# Fitting a helical minibinder to a DUF2513 protein

An arginine sits on a strand of our target, a DUF2513 domain-containing protein from Gemella, with lysines nearby. Beside this positive patch lie several hydrophobic side chains and a helix bearing an aspartate. An 82-residue minibinder reaches across them, mainly with its first and third helices.

Target sequence: MKLNFDLIRELLLECESKSNDSKLSQSEIDVFIRNNDYSLEEVAYHIQRLLEAGFVKGKVEILNGLIVIYRISCITWDGHHFLDTIRSEKVWDTAKKVSKELGIRSLSAFFQIATTTASQMITNYL

Starting binder: SEEEEEIYEEADKEIRQLLKTKSSVSSMIAAVQEMIQALEEEEEEEEEEEDSSSSRSRRRRRRRRIAIEMLKSLLRKLQAQQ

Co-folded model of the target and the binder:
Amino acid sequence: MKLNFDLIRELLLECESKSNDSKLSQSEIDVFIRNNDYSLEEVAYHIQRLLEAGFVKGKVEILNGLIVIYRISCITWDGHHFLDTIRSEKVWDTAKKVSKELGIRSLSAFFQIATTTASQMITNYL
Amino acid sequence: SEEEEEIYEEADKEIRQLLKTKSSVSSMIAAVQEMIQALEEEEEEEEEEEDSSSSRSRRRRRRRRIAIEMLKSLLRKLQAQQ
């Protein structure tokens, strides 16, 4: 399954839209899937990538090929920093374009591109 | 919070224990339905007793509601696969 950066951003924004704890329960993820026409397999894959990157806390458990447990418990400090960086549509669009051209398929590499883009925009602002 | 995450982890353990020995969708459905029924019966009995003010009672009720919600979500997915 290929990493969908738009889904990553959508999941983090959905968490942030919840109160202070930035939590998405299993039932809330079910609603998110239905409202955005994703599959559970796709969403669980991206939650696992967010967990690996250290951007969220939470859980995905698979038992006998079935996704039985899934939630995001909070966005981490690093996750908030990542989300703040990619919140800008200009940074977002540039990072996606560069990532596509370079064949970037990892979340950590994508974050490095986004961070560099944001830094260059600050420098050019003056 | 840490306390809320611990409650979720307790519910996770119950679900994992319930399902780890099941090998078919139909056996999983049966187990999930039975557990939901058992937890809902416990909820009704507790409401009748009115011993609801302790922190242990609140934690137990929270864990049970979490488990029921997770099991109902799972049941819908299992039934859709049949």

All structures and binding outcomes here are computed, and none has been tested at the bench. Each mutant is built on, and compared with, the working design, meaning the best binder so far.

## 1. D12G and S73G

How do D12G and S73G affect the binder? It probably falls far short of the starting design, and no reliable complex emerges. Binder D12, on helix 1, had formed salt bridges with target K59 and R71 and rested against I69. Binder S73, on helix 3, had hydrogen-bonded to target Q26, D30 and Y70. Glycine offers neither set of contacts and tends to loosen helices, but either edit could be responsible.

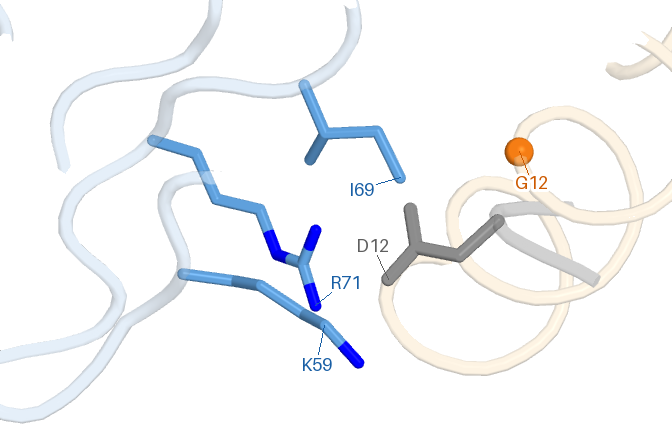
D12G near target K59, I69 and R71, with the old side chain gray, the new one orange and target residues blue. These views use one predicted model apiece and draw its polar contacts as dashes; the text goes by what most predictions agree on, which may be fewer bonds.

## 2. R16N

How does R16N alter the interaction? The predicted interaction is greatly diminished. The helix 1 arginine paired with target E61, despite lying near the positive K59. Asparagine still touches E61 but is short and neutral, so the missing salt bridge is a likely cause.

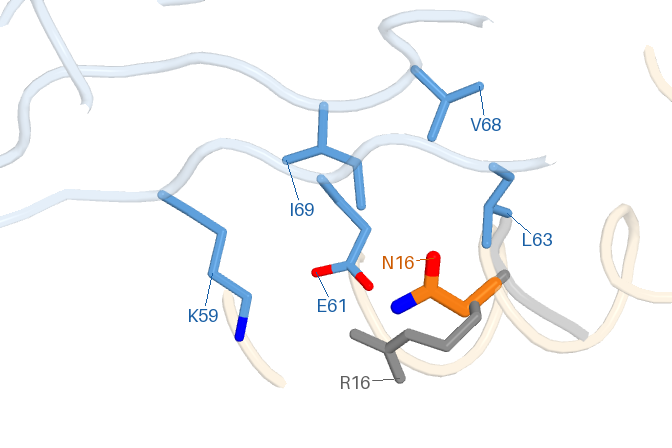
R16N beside target K59, E61, L63, V68 and I69.

## 3. E5D and L78G

After E5D and L78G, how well does the binder bind? Probably much less well, with no trustworthy placement on the target. On helix 1, E5 had reached target R71 and the target's own S73. On helix 3, L78 had leaned on target L66. Shorter reach, lost hydrophobic contact or both may be at fault.

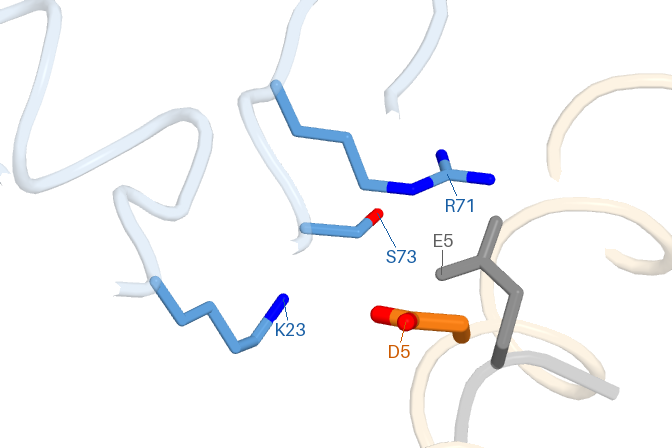
E5D, overlaid on the earlier pose, with target K23, R71 and S73.

## 4. D12E

What happens to binding with D12E? It probably deteriorates. Glutamate keeps the salt bridges to target K59 and R71 and the contact with I69, but binder M70 loses touch with I69. The extra carbon may disturb the fit, suggesting that length matters here as well as charge.

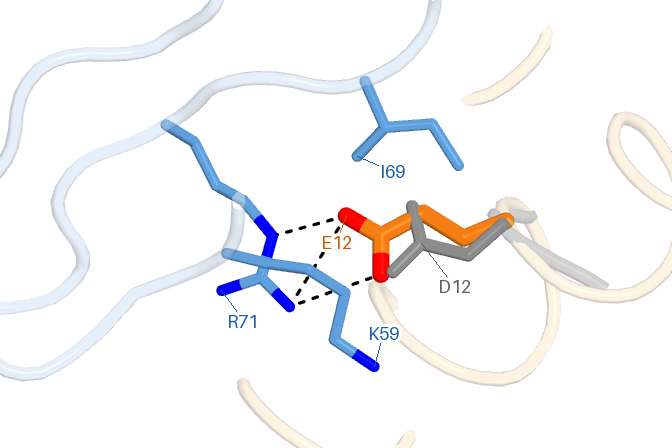
D12E among target K59, I69 and R71.

## 5. Y8G

How does Y8G compare with the working design? It probably underperforms. The helix 1 tyrosine lay against target K23 and R71, whereas glycine only grazes R71. Binder S73 also loses its hydrogen bond to target Q26. Leaving the two positive side chains without a partner plausibly explains the drop.

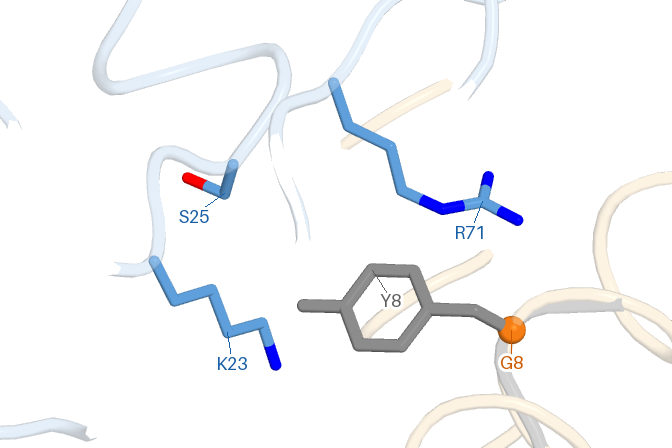
Y8G next to target K23, S25 and R71.

## 6. K20L

What does K20L do to the interaction? It is predicted to weaken sharply, leaving the binder's placement uncertain. This helix 1 lysine had no lasting contact with the target, so the contacts do not explain the result.

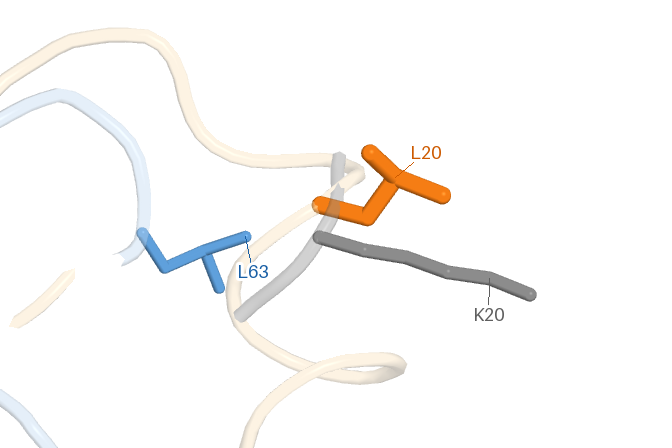
K20L, superimposed on the earlier pose, near target L63.

## 7. D12Q and K22N

How well does the binder hold on with D12Q and K22N? Probably far less well, and no convincing complex forms. Glutamine lacks the charge that paired D12 with target K59 and R71. Binder K22, in a loop, reached target N64 through a backbone hydrogen bond. The lost charge is the likelier culprit, though this mutant cannot separate the two.

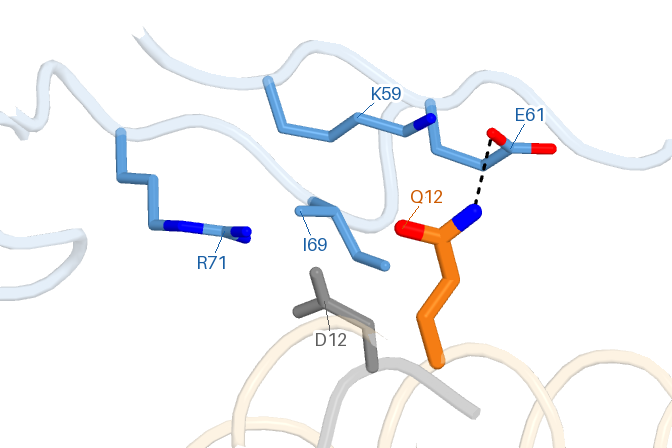
D12Q with target K59, E61, I69 and R71.

## 8. Y8D

What happens when the binder carries Y8D? Binding probably improves. Where tyrosine simply rested against target K23 and R71, aspartate forms salt bridges with both and still lies against R71. Elsewhere, binder M70 gains contact with target Q26 as binder S73 loses its hydrogen bond there. A negative charge seems to suit this patch better than a ring, and Y8D joins the working design.

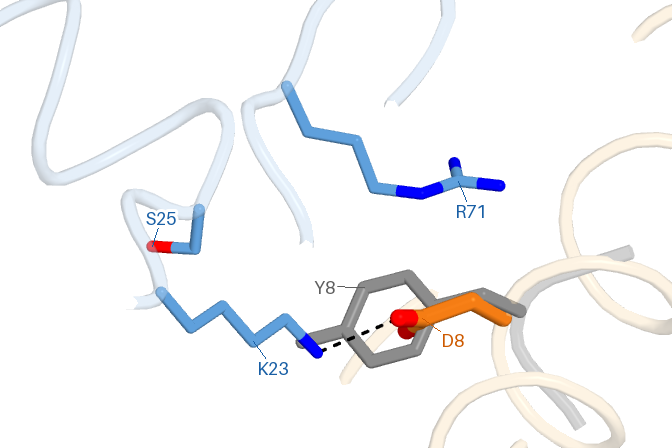
Y8D beside target K23, S25 and R71.

## 9. D12E and M70Q

How does the binder fare with D12E and M70Q? It probably trails the working design by a wide margin, with no dependable bound arrangement. D12E lengthens the acid facing target K59 and R71, and already looked unfavorable alone. M70Q puts a polar amide where the helix 3 methionine touched target Q26 and I69, which may add to the damage.

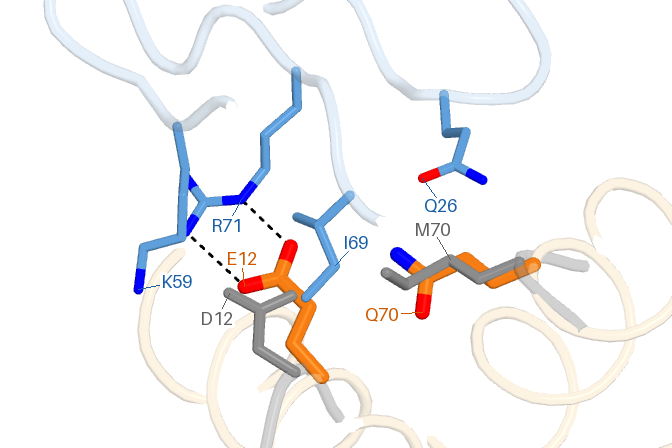
D12E and M70Q with target Q26, K59, I69 and R71.

## 10. D12Q and L19I

How do D12Q and L19I change the interaction? It is expected to diminish greatly, and the complex is left unresolved. The charge facing target K59 and R71 disappears again, while the helix 1 leucine that touched target V68 becomes a differently branched side chain. Both D12Q mutants fare badly, which casts suspicion on that edit without clearing L19I.

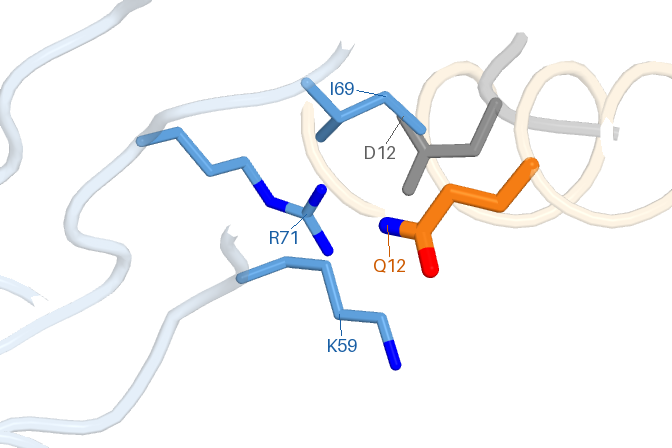
D12Q facing target K59, I69 and R71.

## 11. E69D and M70I

After E69D and M70I, how well does the binder bind? Probably better than before. On helix 3, E69 only brushed target S27. The shorter aspartate settles against it, hydrogen-bonding to its side chain and to the backbone of Q26 and S27. This suits the start of a target helix, where exposed backbone amides welcome an acid. Isoleucine keeps methionine's contacts with target Q26 and I69.

Elsewhere, binder E9 gains a salt bridge to target K59, and binder S73 regains target Q26. Binder D8 loses its bridge to target R71, and binder K22 and L78 let go of target N64 and L66. The new hydrogen bonds are an appealing explanation, but neither edit is tried alone. Both enter the working design alongside Y8D.

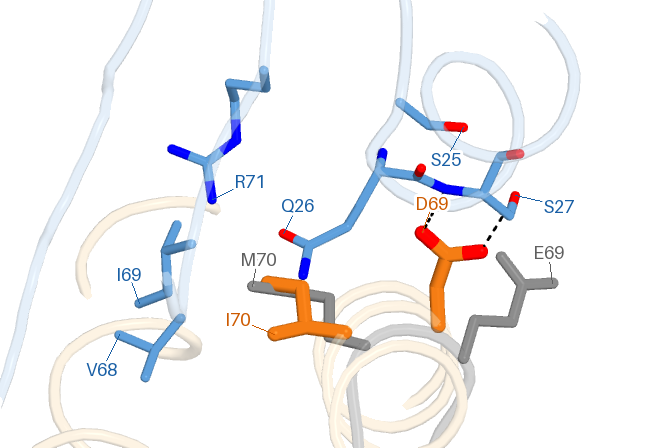
M70I and E69D with target S25, Q26, S27, V68, I69 and R71.

## 12. D12P and R16K

What becomes of binding with D12P and R16K? It probably deteriorates severely, with no credible docking. Proline removes the acid facing target K59 and R71 and may kink helix 1. Lysine retains the charge of R16 but may not reproduce its contacts with target E61 and L63. Their separate costs are unknown.

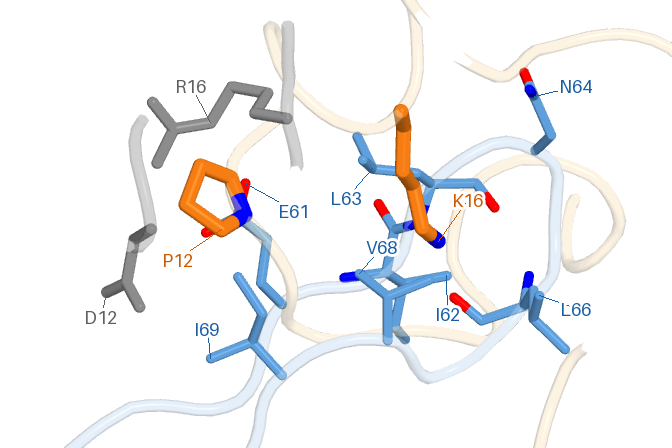
D12P and R16K, laid onto the earlier pose, with target E61, I62, L63, N64, L66, V68 and I69.

## 13. K77E

How does K77E measure up against the working design? It probably does far worse, and the binder has no clear position. The helix 3 lysine formed a salt bridge with target D30, hydrogen-bonded to Y70 and lay against L40 and Y70. Reversing its charge likely turns attraction to D30 into repulsion.

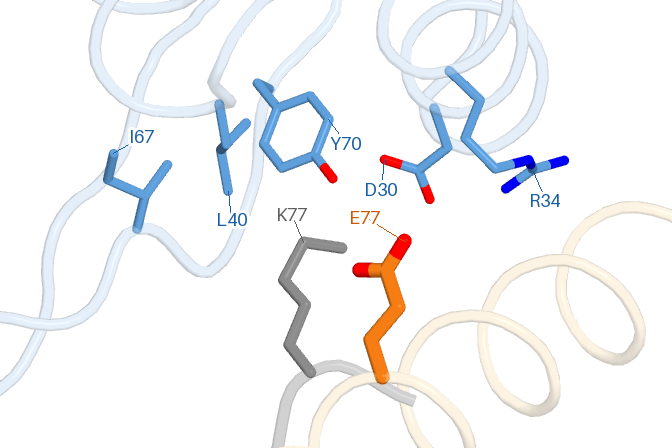
K77E, overlaid on the earlier pose, with target D30, R34, L40, I67 and Y70.

## 14. S73P and R76I

How do S73P and R76I alter the interaction? The modelled interaction is diminished. Proline gives up serine's hydrogen bonds to target Q26, D30 and Y70 and only skims D30. Isoleucine drops arginine's salt bridge to D30 and makes no stable contact. Binder L19 and K22 gain backbone hydrogen bonds to target N64, but these apparently cannot offset the combined losses on helix 3.

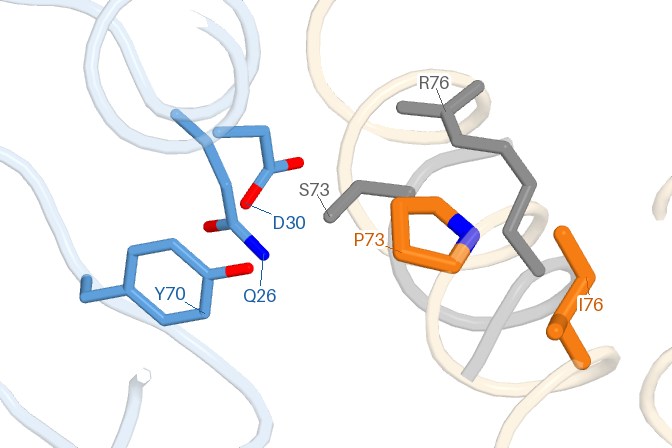
S73P and R76I opposite target Q26, D30 and Y70.

## 15. E4V

With E4V, how well does the binder bind? Probably about as well as before. The helix 1 glutamate sat near the similarly charged target D21, and valine has no persistent contact. Binder D8 meanwhile loses its contacts with target K23 and R71, perhaps cancelling any relief from repulsion. The working design keeps E4.

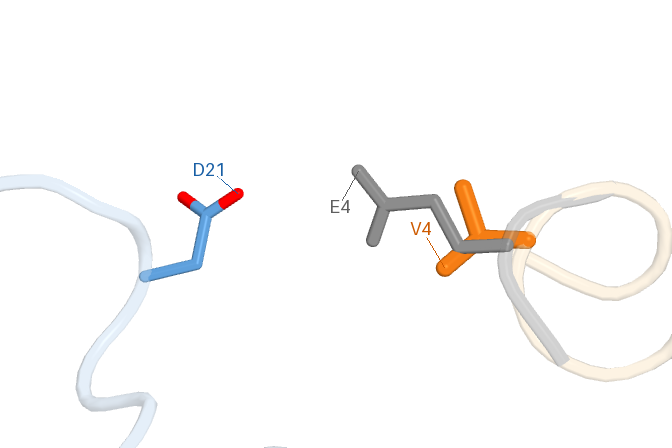
E4V near target D21.

## 16. D12L

What happens to binding with D12L? It probably deteriorates drastically, and no well-defined complex appears. Leucine might suit target I69, but it cannot pair with K59 or R71. As a lone edit, it supports the idea that this position needs its acid.

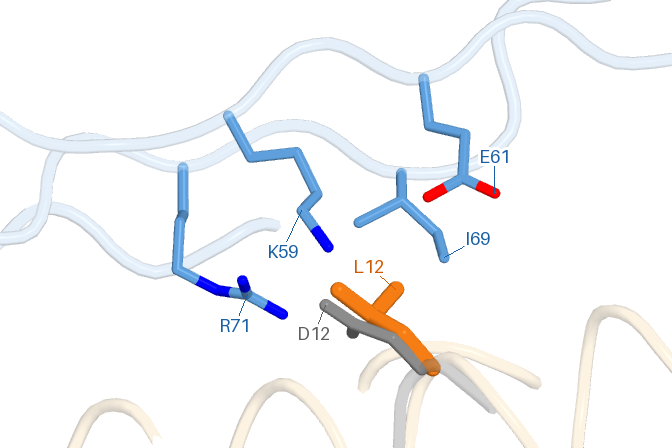
D12L, superimposed on the earlier pose, with target K59, E61, I69 and R71.

## 17. L19W and R62K

How does the binder perform with L19W and R62K? It probably falls well below the working design. Tryptophan keeps leucine's contacts with target L63 and V68, adds L66 and hydrogen-bonds to the L63 backbone. On helix 3, R62 sat near target K23, while lysine makes no regular contact. However, binder D69 loses its bond to the target Q26 backbone, and binder I70 leaves target I69. The large ring may shift the fit, though R62K could contribute.

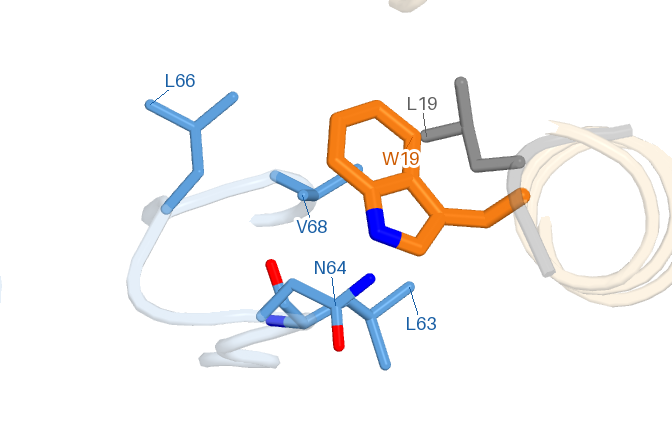
L19W against target L63, N64, L66 and V68.

## 18. I70W

What does I70W do to the interaction? It is predicted to be much weaker, with no settled binding position. Isoleucine fitted against target Q26 and I69, as methionine had. Tryptophan is probably too bulky for that space.

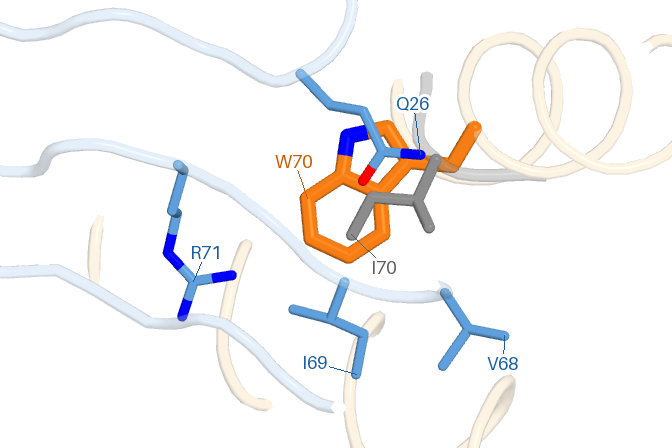
I70W with target Q26, V68, I69 and R71.

## What this target wants

The best design overall carries Y8D, E69D and M70I. It is predicted to bind far better than the starting binder, with a confidently modelled interface.

Final binder: SEEEEEIDEEADKEIRQLLKTKSSVSSMIAAVQEMIQALEEEEEEEEEEEDSSSSRSRRRRRRRRIAIDILKSLLRKLQAQQ

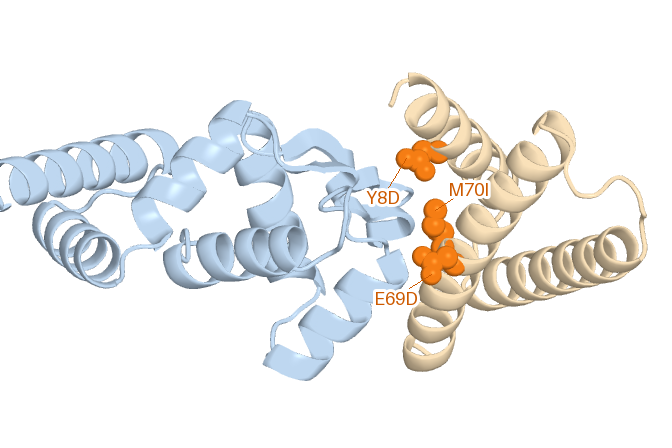
The final complex, with the target pale blue, the binder pale orange and side chains that differ from the start as orange spheres.

On binder helix 1, the predictions favor acids facing the target's positive patch. The clearest case is D12, between target K59 and R71, where even glutamate falls short. D8 is preferred near target K23, and E9 adds a bridge to target K59. Further along, binder R16 supplies a long positive side chain for target E61, and binder L19 meets target L63 and V68.

On helix 3, they favor D69 at the start of the target helix together with a moderately sized hydrophobic residue at 70. Binder S73 provides a small hydrogen-bonding group, binder L74 covers target L66 and V68, and binder R76 and K77 pair with target D30. Of these last four, only K77 is edited alone.

The predictions discourage neutralizing or lengthening binder D12, reversing the charge of K77 and placing tryptophan at 70. Mutants carrying glycine or proline in these helices, or tryptophan at 19, also fare poorly, usually alongside another edit. Even a position with no lasting target contact deserves care, as K20L shows.